A nanobody against the repressor MecI, variant by variant

The target is the methicillin resistance regulatory protein MecI from Eubacteriales, a repressor that controls methicillin resistance genes in staphylococci. The binder is a nanobody, numbered here sequentially along its chain. Structures and outcomes alike are computed; nothing here is a laboratory measurement of binding.

Target sequence: MNKNFGLSYTEKEIMELLWQSGEPLSFREILDYANDTWKKNWKKQTLNTYLLNMQKAGLIGSERGKVYQVYFPLLTREEHIHNWTRKMVKETFGGSVYSLVAAFTGGERLSEEEAEKLRKLI
Starting binder sequence: EVQLVESGGGLVQAGGSLRLSCAASGSISDINVEGWYRQAPGKQRVVVASISSSGRIYYSNSVKGRFTISRDNAKNTVYLQMNSLKPEDTAVYYCWLVDYWNNAYWGQGTQVTVSS

Co-folded model of the target and the binder:
């Protein structure tokens, strides 16, 4: 199972930056962050290719900001993780929440506290 | 495989309205996000409006207040109500959908032309 929520490694880095930012970011802001913080040594064409592909995949949108084009996520982080989790449960556990919990516990009983919390969710 | 078919495009005078429809057929399962893109002549295809899996709606600033996206789950159809149309809205409009596996599906596009 992909530990990056179905994202490539680089897609996850860019998405986490956009989710963490809380505001749309310009191309330059993303490029500078990648090169200054992640030490990627990316040229403009490298980032442009990622952003184009991520737009086509529905991960991000773009629009004209005040001065420059800006990029933003189309799903919140919570939405993305929720959907990925449902996919994982479908693929690995046949859509069975019971099977997921059984696998997680290894056959051991949940504490009464945890069992009560789970009952309230359902 | 999912197939998306748009309808409702056409020629309209500025200030008018159109309603686009996007019917989805085939094996439709778990959807991350769906909505509408448009591509004006010589420009990139850009998102206009979207509905996320939790029902969160996005509108681009250029259409906010004028366009309304909605979904009819019984018909597997997404609509874009476009009011107060401007010549700048002239574009090919694509309906679009991304499933939980991050597969993107696109309609063939429908032309919207707004005359002054």
């Amino acid at each position: 199972m992909n530990k990056n929520f179905g994202l490539s490694y680089t897609e996850k880095e860019i998405m986490e930056l956009l989710w963490q930012s809380g505001e749309p970011l310009s191309f330059r802001e993303i490029l500078d962050y990648a090169n200054d913080t992640w030490k990627k040594n990316w040229k403009k064409q490298t980032l442009n290719t990622y952003l184009l592909n991520m737009q086509k995949a529905g991960l991000i949108g773009s629009e004209r900001g005040k001065v420059y084009q800006v990029y933003f996520p189309l799903l919140t982080r919570e939405e993305h993780i929720h959907n990925w989790t449902r996919k994982m449960v479908k693929e690995t556990f046949g859509g069975s929440v019971y099977s997921l919990v059984a696998a997680f516990t290894g056959g051991e009983r949940l504490s009464e506290e945890e069992a009560e919390k789970l009952r309230k969710l359902i | 495989e999912v197939q998306l078919v748009e309808s409702g495009g056409g020629l309209v005078q500025a200030g008018g309205s159109l309603r686009l429809s996007c019917a989805a057929s085939g094996s439709i399962s778990d959807i991350n996000v769906e909505g509408w893109y448009r591509q004006a002549p010589g420009k990139q295809r850009v998102v206009v409006a979207s509905i996320s899996s939790s029902g969160r709606i996005y509108y681009s600033n250029s259409v906010k207040g004028r366009f309304t996206i909605s979904r009819d789950n019984a018909k597997n159809t997404v609509y874009l109500q476009m009011n107060s149309l401007k010549p700048e809205d002239t574009a090919v409009y694509y309906c679009w959908l991304v499933d939980y596996w991050n597969n993107a599906y696109w309609g063939q596009g429908t032309q919207v032309t707004v005359s002054s």

The site on the target combines a greasy patch (Ala57, Leu59, Phe72, Leu74, Leu75) with charged helical residues: acidic Glu79, and basic Lys87 and Lys90. Glu63 lies on a neighbouring strand. In the starting model, the binder's CDR2 supplies mostly polar contacts: Ser52, Ser54 and Arg56 reach Glu79, Ser53 reaches Asn83, and Tyr58 bonds to Glu63 while packing on Phe72. In CDR3, Trp96 and Val98 cover Gly58, Leu74 and Ala57, while Tyr100 and Trp101 lie along the helix near Lys87. In CDR1, Asp30 pairs with Lys90. Each variant below is compared with the current lead, which at first is this starting design.

1. The first variant is Val98Ile, in CDR3. Its predicted affinity for the target is far lower than that of the current lead, which stays unchanged. In the lead, Val98 packs on the target's Ala57. The model finds no reliable placement for the isoleucine variant, so there are no new contacts to read. Perhaps the larger side chain is too big for this spot.

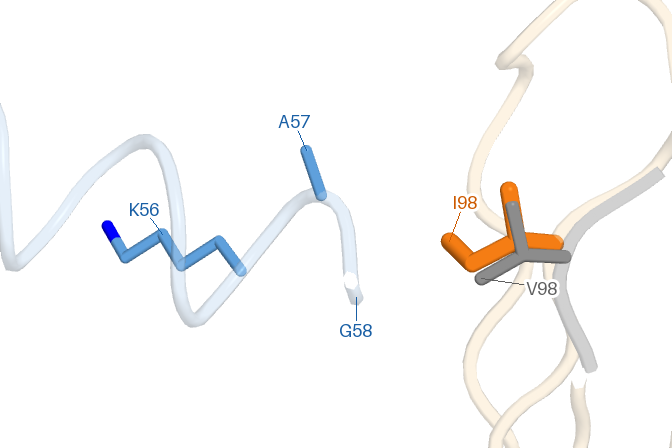
Close-up of Val98Ile, with the old side chain in gray, the new one in orange and the target's Lys56, Ala57 and Gly58 in blue. The close-ups each come from a single predicted structure, whose polar contacts are dashed; the text goes by what most predictions agree on, which may be fewer bonds.

2. Next comes Ser29Phe + Tyr100Phe, in CDR1 and CDR3. There is reason to expect that this pair makes binding neither stronger nor weaker, so the lead stands. Residue 29 has no steady contact with the target before or after. Phe100 loses Tyr100's hydrogen bond to Asn83 but still packs on Asn83, Arg86 and Lys87. The retained aromatic packing may be what matters more here.

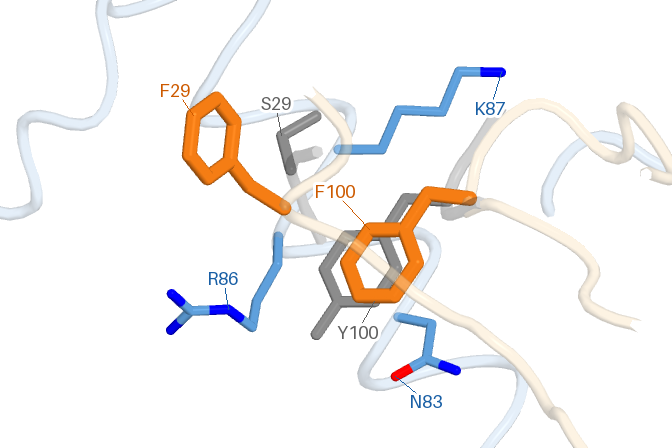
Close-up of Ser29Phe and Tyr100Phe beside the target's Asn83, Arg86 and Lys87.

3. The third variant is Ser52Asp + Tyr100Asp, in CDR2 and CDR3. With both edits, the complex is predicted to form far less readily, and the lead is kept. Ser52 hydrogen-bonds to Glu79 in the lead, and Tyr100 contacts Asn83, Arg86 and Lys87; the variant has no dependable pose. An acidic residue at 52 would probably be repelled by Glu79, but the pair doesn't show which edit does the harm.

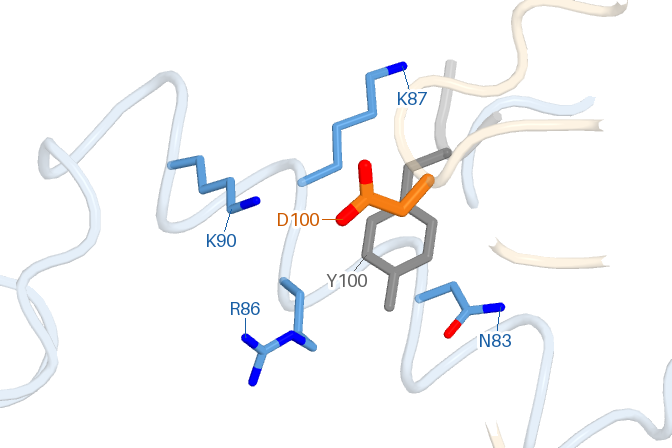
Close-up of Tyr100Asp, laid onto the earlier design's pose, near the target's Asn83, Arg86, Lys87 and Lys90.

4. The fourth variant is Asp30Asn + Tyr100Phe, in CDR1 and CDR3. Assessed for binding to the target, it is predicted to bind about as strongly as the current lead, which remains in place. Asn30 gives up the salt bridge to Lys90 and keeps only slight contact there, while Phe100 keeps its packing. Asn32 also stops packing on Leu75, and Trp101 loses its bond to Glu91. The contacts alone would suggest a loss, so they don't explain the tie.

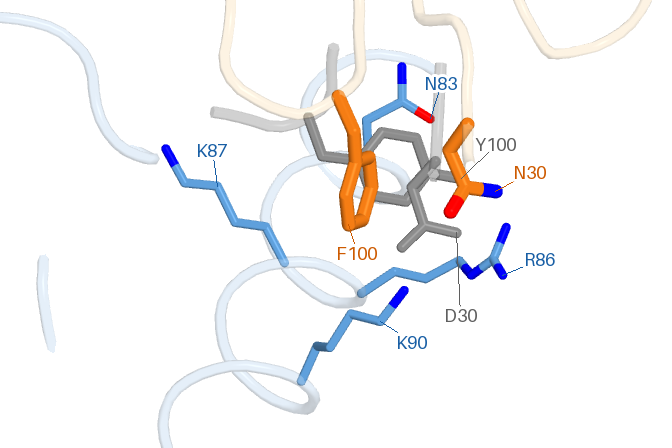
Close-up of Asp30Asn and Tyr100Phe near the target's Asn83, Arg86, Lys87 and Lys90.

5. Val98Ile + Asn102Val changes two CDR3 positions. Relative to the current lead, it is predicted to bind far less well, and the lead is retained. Val98 packs on Ala57, and Asn102 only grazes Gly6; neither new side chain has a trustworthy placement. The result matches that of Val98Ile alone, so the isoleucine may account for it, though the effect of Asn102Val remains unknown.

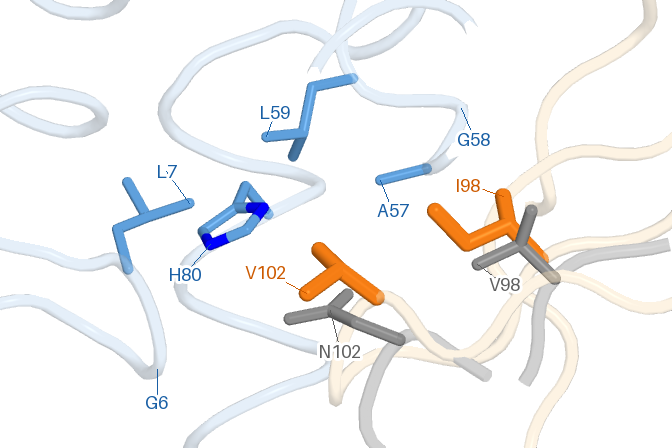
Close-up of Val98Ile and Asn102Val around the target's Gly6, Leu7, Ala57, Gly58, Leu59 and His80.

6. Asn102Leu is tested alone, in CDR3. This variant is predicted to engage the target more strongly than the current lead does, and it becomes the new lead. The polar Asn102 makes only a passing contact with Gly6, whereas Leu102 packs on Ala57. Exchanging a polar side chain for a greasy one probably suits this nonpolar neighbour.

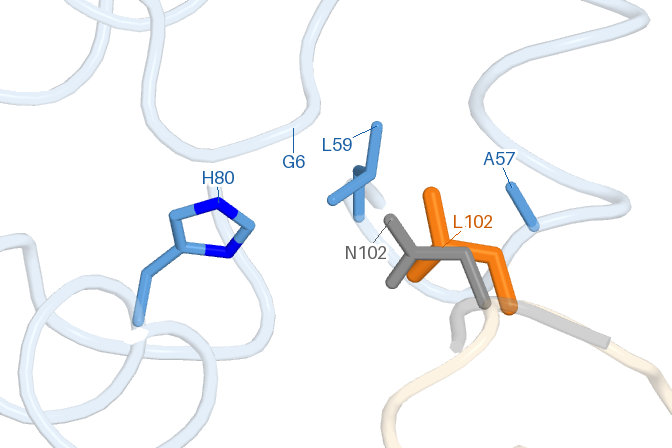
Close-up of Asn102Leu near the target's Gly6, Ala57, Leu59 and His80.

7. On the Leu102 background, Ser54Tyr + Tyr58Phe alters CDR2. Its predicted affinity is lower than the lead's, so neither edit is carried forward. Tyr54 gains contacts with His82 and Asn83 but loses the hydrogen bond to Glu79. Phe58 still packs on Phe72 but can no longer bond to Glu63. That lost polar contact may contribute, although the two edits can't be separated.

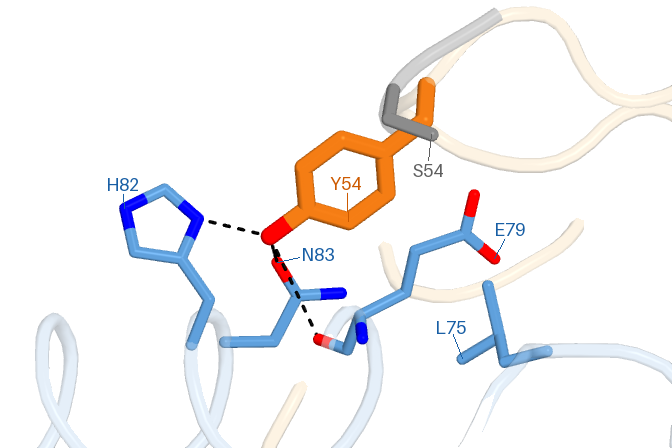
Close-up of Ser54Tyr near the target's Leu75, Glu79, His82 and Asn83.

8. Ser53Thr + Tyr100Phe pairs CDR2 with CDR3. There is reason to expect weaker binding from this variant, and the lead stays as it is. Ser53 and Tyr100 both hydrogen-bond to Asn83 in the lead, but the variant's pose is too uncertain to show what replaces them. Tyr100Phe was tolerated in two earlier pairs, which casts suspicion on threonine's extra bulk without proving it.

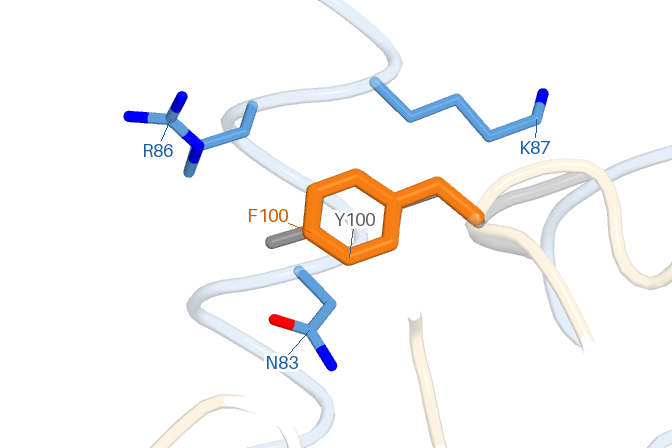
Close-up of Tyr100Phe near the target's Asn83, Arg86 and Lys87.

9. Tyr100Glu + Trp101Gly replaces two neighbouring aromatics in CDR3. With these edits, the complex is predicted to form more readily, and both join Leu102 in the new lead. Tyr100's contacts with Asn83 and Arg86 give way to a salt bridge from Glu100 to Lys90, with packing on Lys87. Gly101 drops most of Trp101's contacts, including the bond to Glu91. The negative charge at 100 plausibly suits this basic stretch, but the separate effect of glycine is unknown.

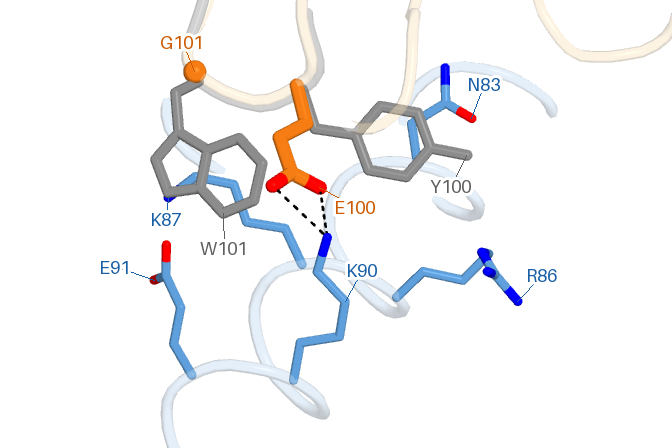
Close-up of Tyr100Glu and Trp101Gly near the target's Asn83, Arg86, Lys87, Lys90 and Glu91.

10. Ser52Val, in CDR2, is tested against the updated lead. Assessed for target binding, it is predicted to bind about as strongly, so Ser52 is kept. Valine loses the hydrogen bond to Glu79 but packs on Leu75, and the binder's Val33 also comes to pack there. This nonpolar contact may offset the lost polar one.

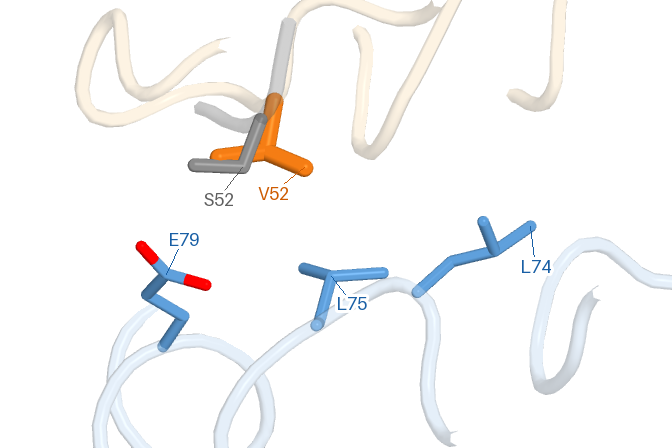
Close-up of Ser52Val near the target's Leu74, Leu75 and Glu79.

11. Arg56His + Tyr58Lys changes two more CDR2 residues. Relative to the current lead, the variant is predicted to bind less well, and the lead is unchanged. His56 keeps contact with Glu79 but loses the salt bridge and the bond to Leu74's backbone. Lys58 packs on Leu74 in place of Tyr58's contacts with Glu63 and Phe72. Loss of the aromatic ring at 58 may hurt, but the edits are not isolated.

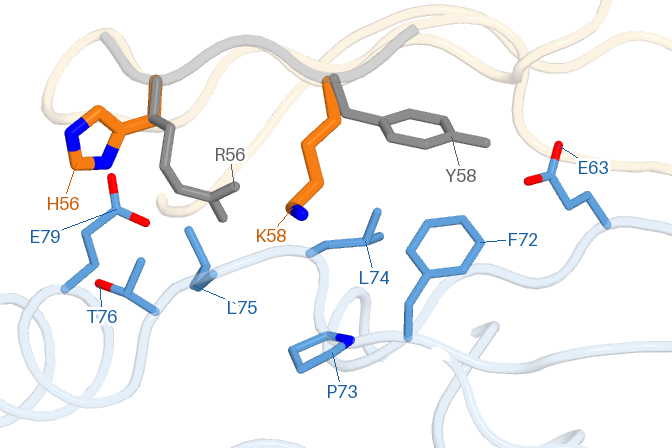
Close-up of Arg56His and Tyr58Lys near the target's Glu63, Phe72, Pro73, Leu74, Leu75, Thr76 and Glu79.

12. Ser53Gln + Gly101Ile combines CDR2 and CDR3 edits. The variant is predicted to engage the target far less strongly than the current lead does, and neither edit is retained. Gln53 loses the hydrogen bond to Asn83 and makes only faint contacts around it, while Ile101 gains packing on Lys87. The longer side chain at 53 may fit poorly, though Ile101 could share the blame.

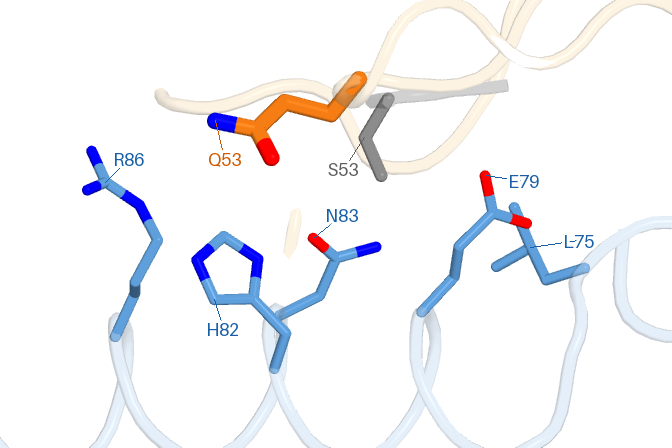
Close-up of Ser53Gln near the target's Leu75, Glu79, His82, Asn83 and Arg86.

13. Val33Ile + Ala104Asp joins a CDR1 edit to a CDR3 edit. Its predicted affinity is higher than the lead's, and both edits are carried forward. Val33 packs on Gly58; Ile33 extends that packing to Leu74 and Leu75. Asp104 packs on Lys56, which Ala104 only brushes. Added greasy surface at 33 and opposite charge at 104 are both plausible reasons, but the gain can't be divided between them.

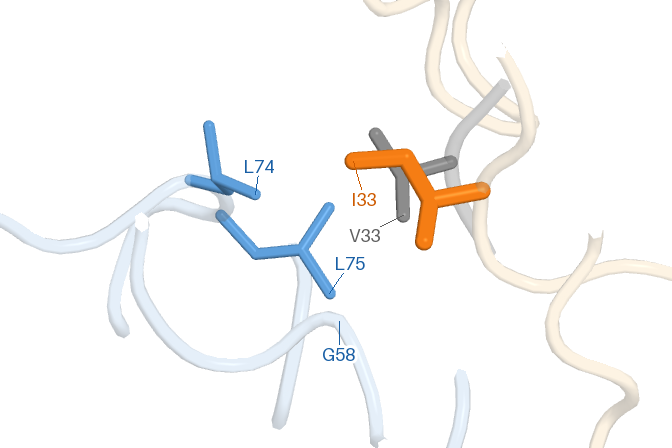
Close-up of Val33Ile near the target's Gly58, Leu74 and Leu75.

14. Arg56Gly strips a CDR2 side chain from this lead. There is reason to expect binding neither stronger nor weaker, and Arg56 stays. The salt bridge to Glu79, the bond to Leu74's backbone and the packing on Thr76 all vanish, while the binder's Asp30 gains a salt bridge to Arg86. The contacts don't readily explain why so large a loss has so little predicted effect.

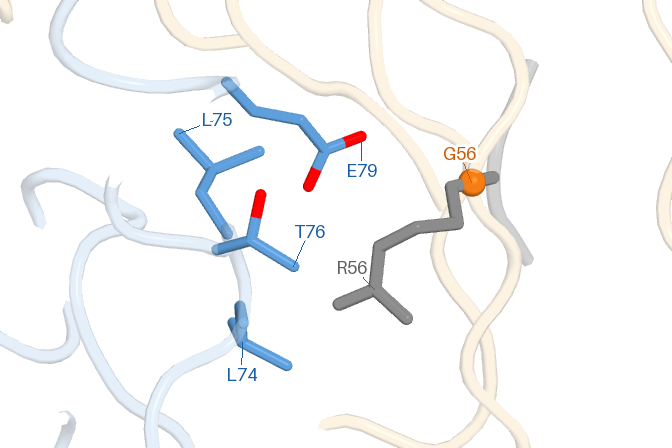
Close-up of Arg56Gly near the target's Leu74, Leu75, Thr76 and Glu79.

15. Tyr58Ser is tested alone in CDR2. With it, the complex is predicted to form less readily, so Tyr58 is retained. Tyr58 bonds to Glu63 and packs on Phe72 and Leu74; Ser58 has no steady contact with the target. The small side chain probably can't replace the tyrosine's aromatic surface.

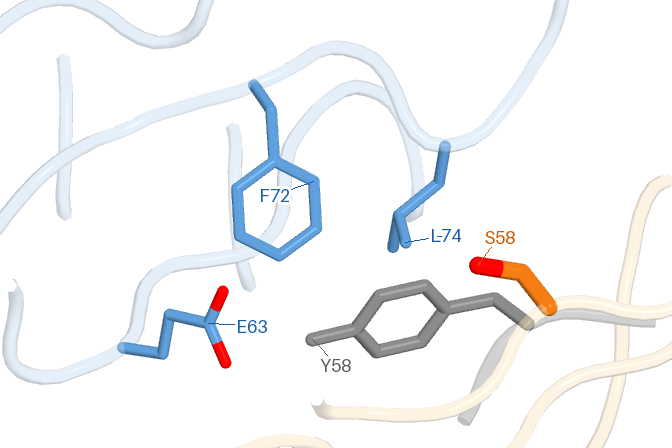
Close-up of Tyr58Ser near the target's Glu63, Phe72 and Leu74.

16. Ser53His + Glu100Asp pairs CDR2 with CDR3. Assessed for target binding, it is predicted to bind about as strongly as the current lead, which is kept. His53 exchanges the bond to Asn83 for one to Arg86. Asp100 preserves both the packing on Lys87 and the salt bridge to Lys90, perhaps because it carries the same charge as glutamate.

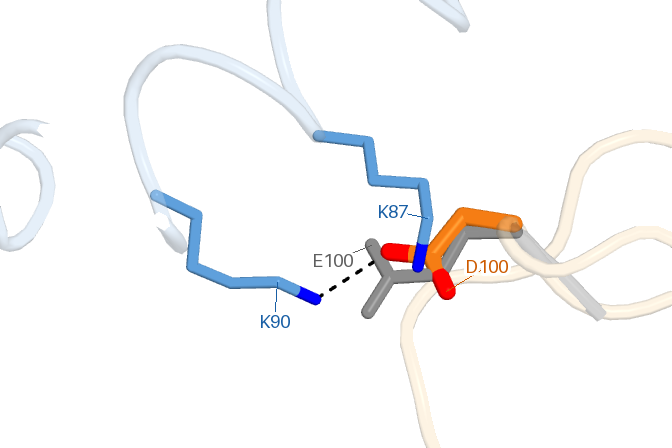
Close-up of Glu100Asp near the target's Lys87 and Lys90.

The overall best is therefore the lead from the thirteenth variant, carrying Val33Ile, Tyr100Glu, Trp101Gly, Asn102Leu and Ala104Asp. It is predicted to bind far better than the starting design, with moderate confidence in its modelled interface.

Final binder sequence: EVQLVESGGGLVQAGGSLRLSCAASGSISDINIEGWYRQAPGKQRVVVASISSSGRIYYSNSVKGRFTISRDNAKNTVYLQMNSLKPEDTAVYYCWLVDEGLNDYWGQGTQVTVSS

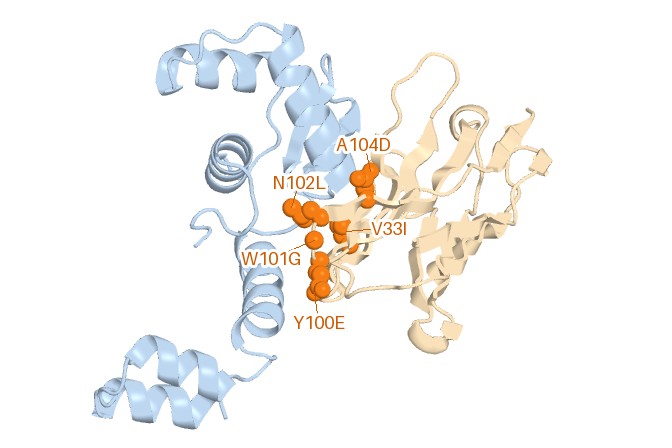
The whole final complex, with the target in pale blue, the binder in pale orange and the side chains that differ from the start as orange spheres.

For this target, the predictions favor compact, nonpolar side chains facing Ala57, Gly58 and the Leu74–Leu75 patch: valine at 98, leucine at 102 and, with less certainty because it was paired, isoleucine at 33. Isoleucine at 98 is best avoided. Tyrosine at 58 looks important, since it combines polar contact with Glu63 and aromatic packing on Phe72, and all three variants that replace it are predicted to fare worse, one of them as a single edit.

Near Lys87 and Lys90, glutamate at 100 is favored, though it arrived together with Trp101Gly; aspartate also appears acceptable there in the later background, alongside Ser53His. Aspartate at 104 may likewise suit Lys56, though it was never tested alone. Serine at 53 is a sensible default: the threonine and glutamine pairs are predicted to do worse, while the histidine pair holds level. Position 52 tolerates valine, but acid facing Glu79 is a risk. Arg56 makes many modelled contacts, yet glycine there is predicted to cost little, a reminder that a long list of contacts doesn't by itself mark a critical residue.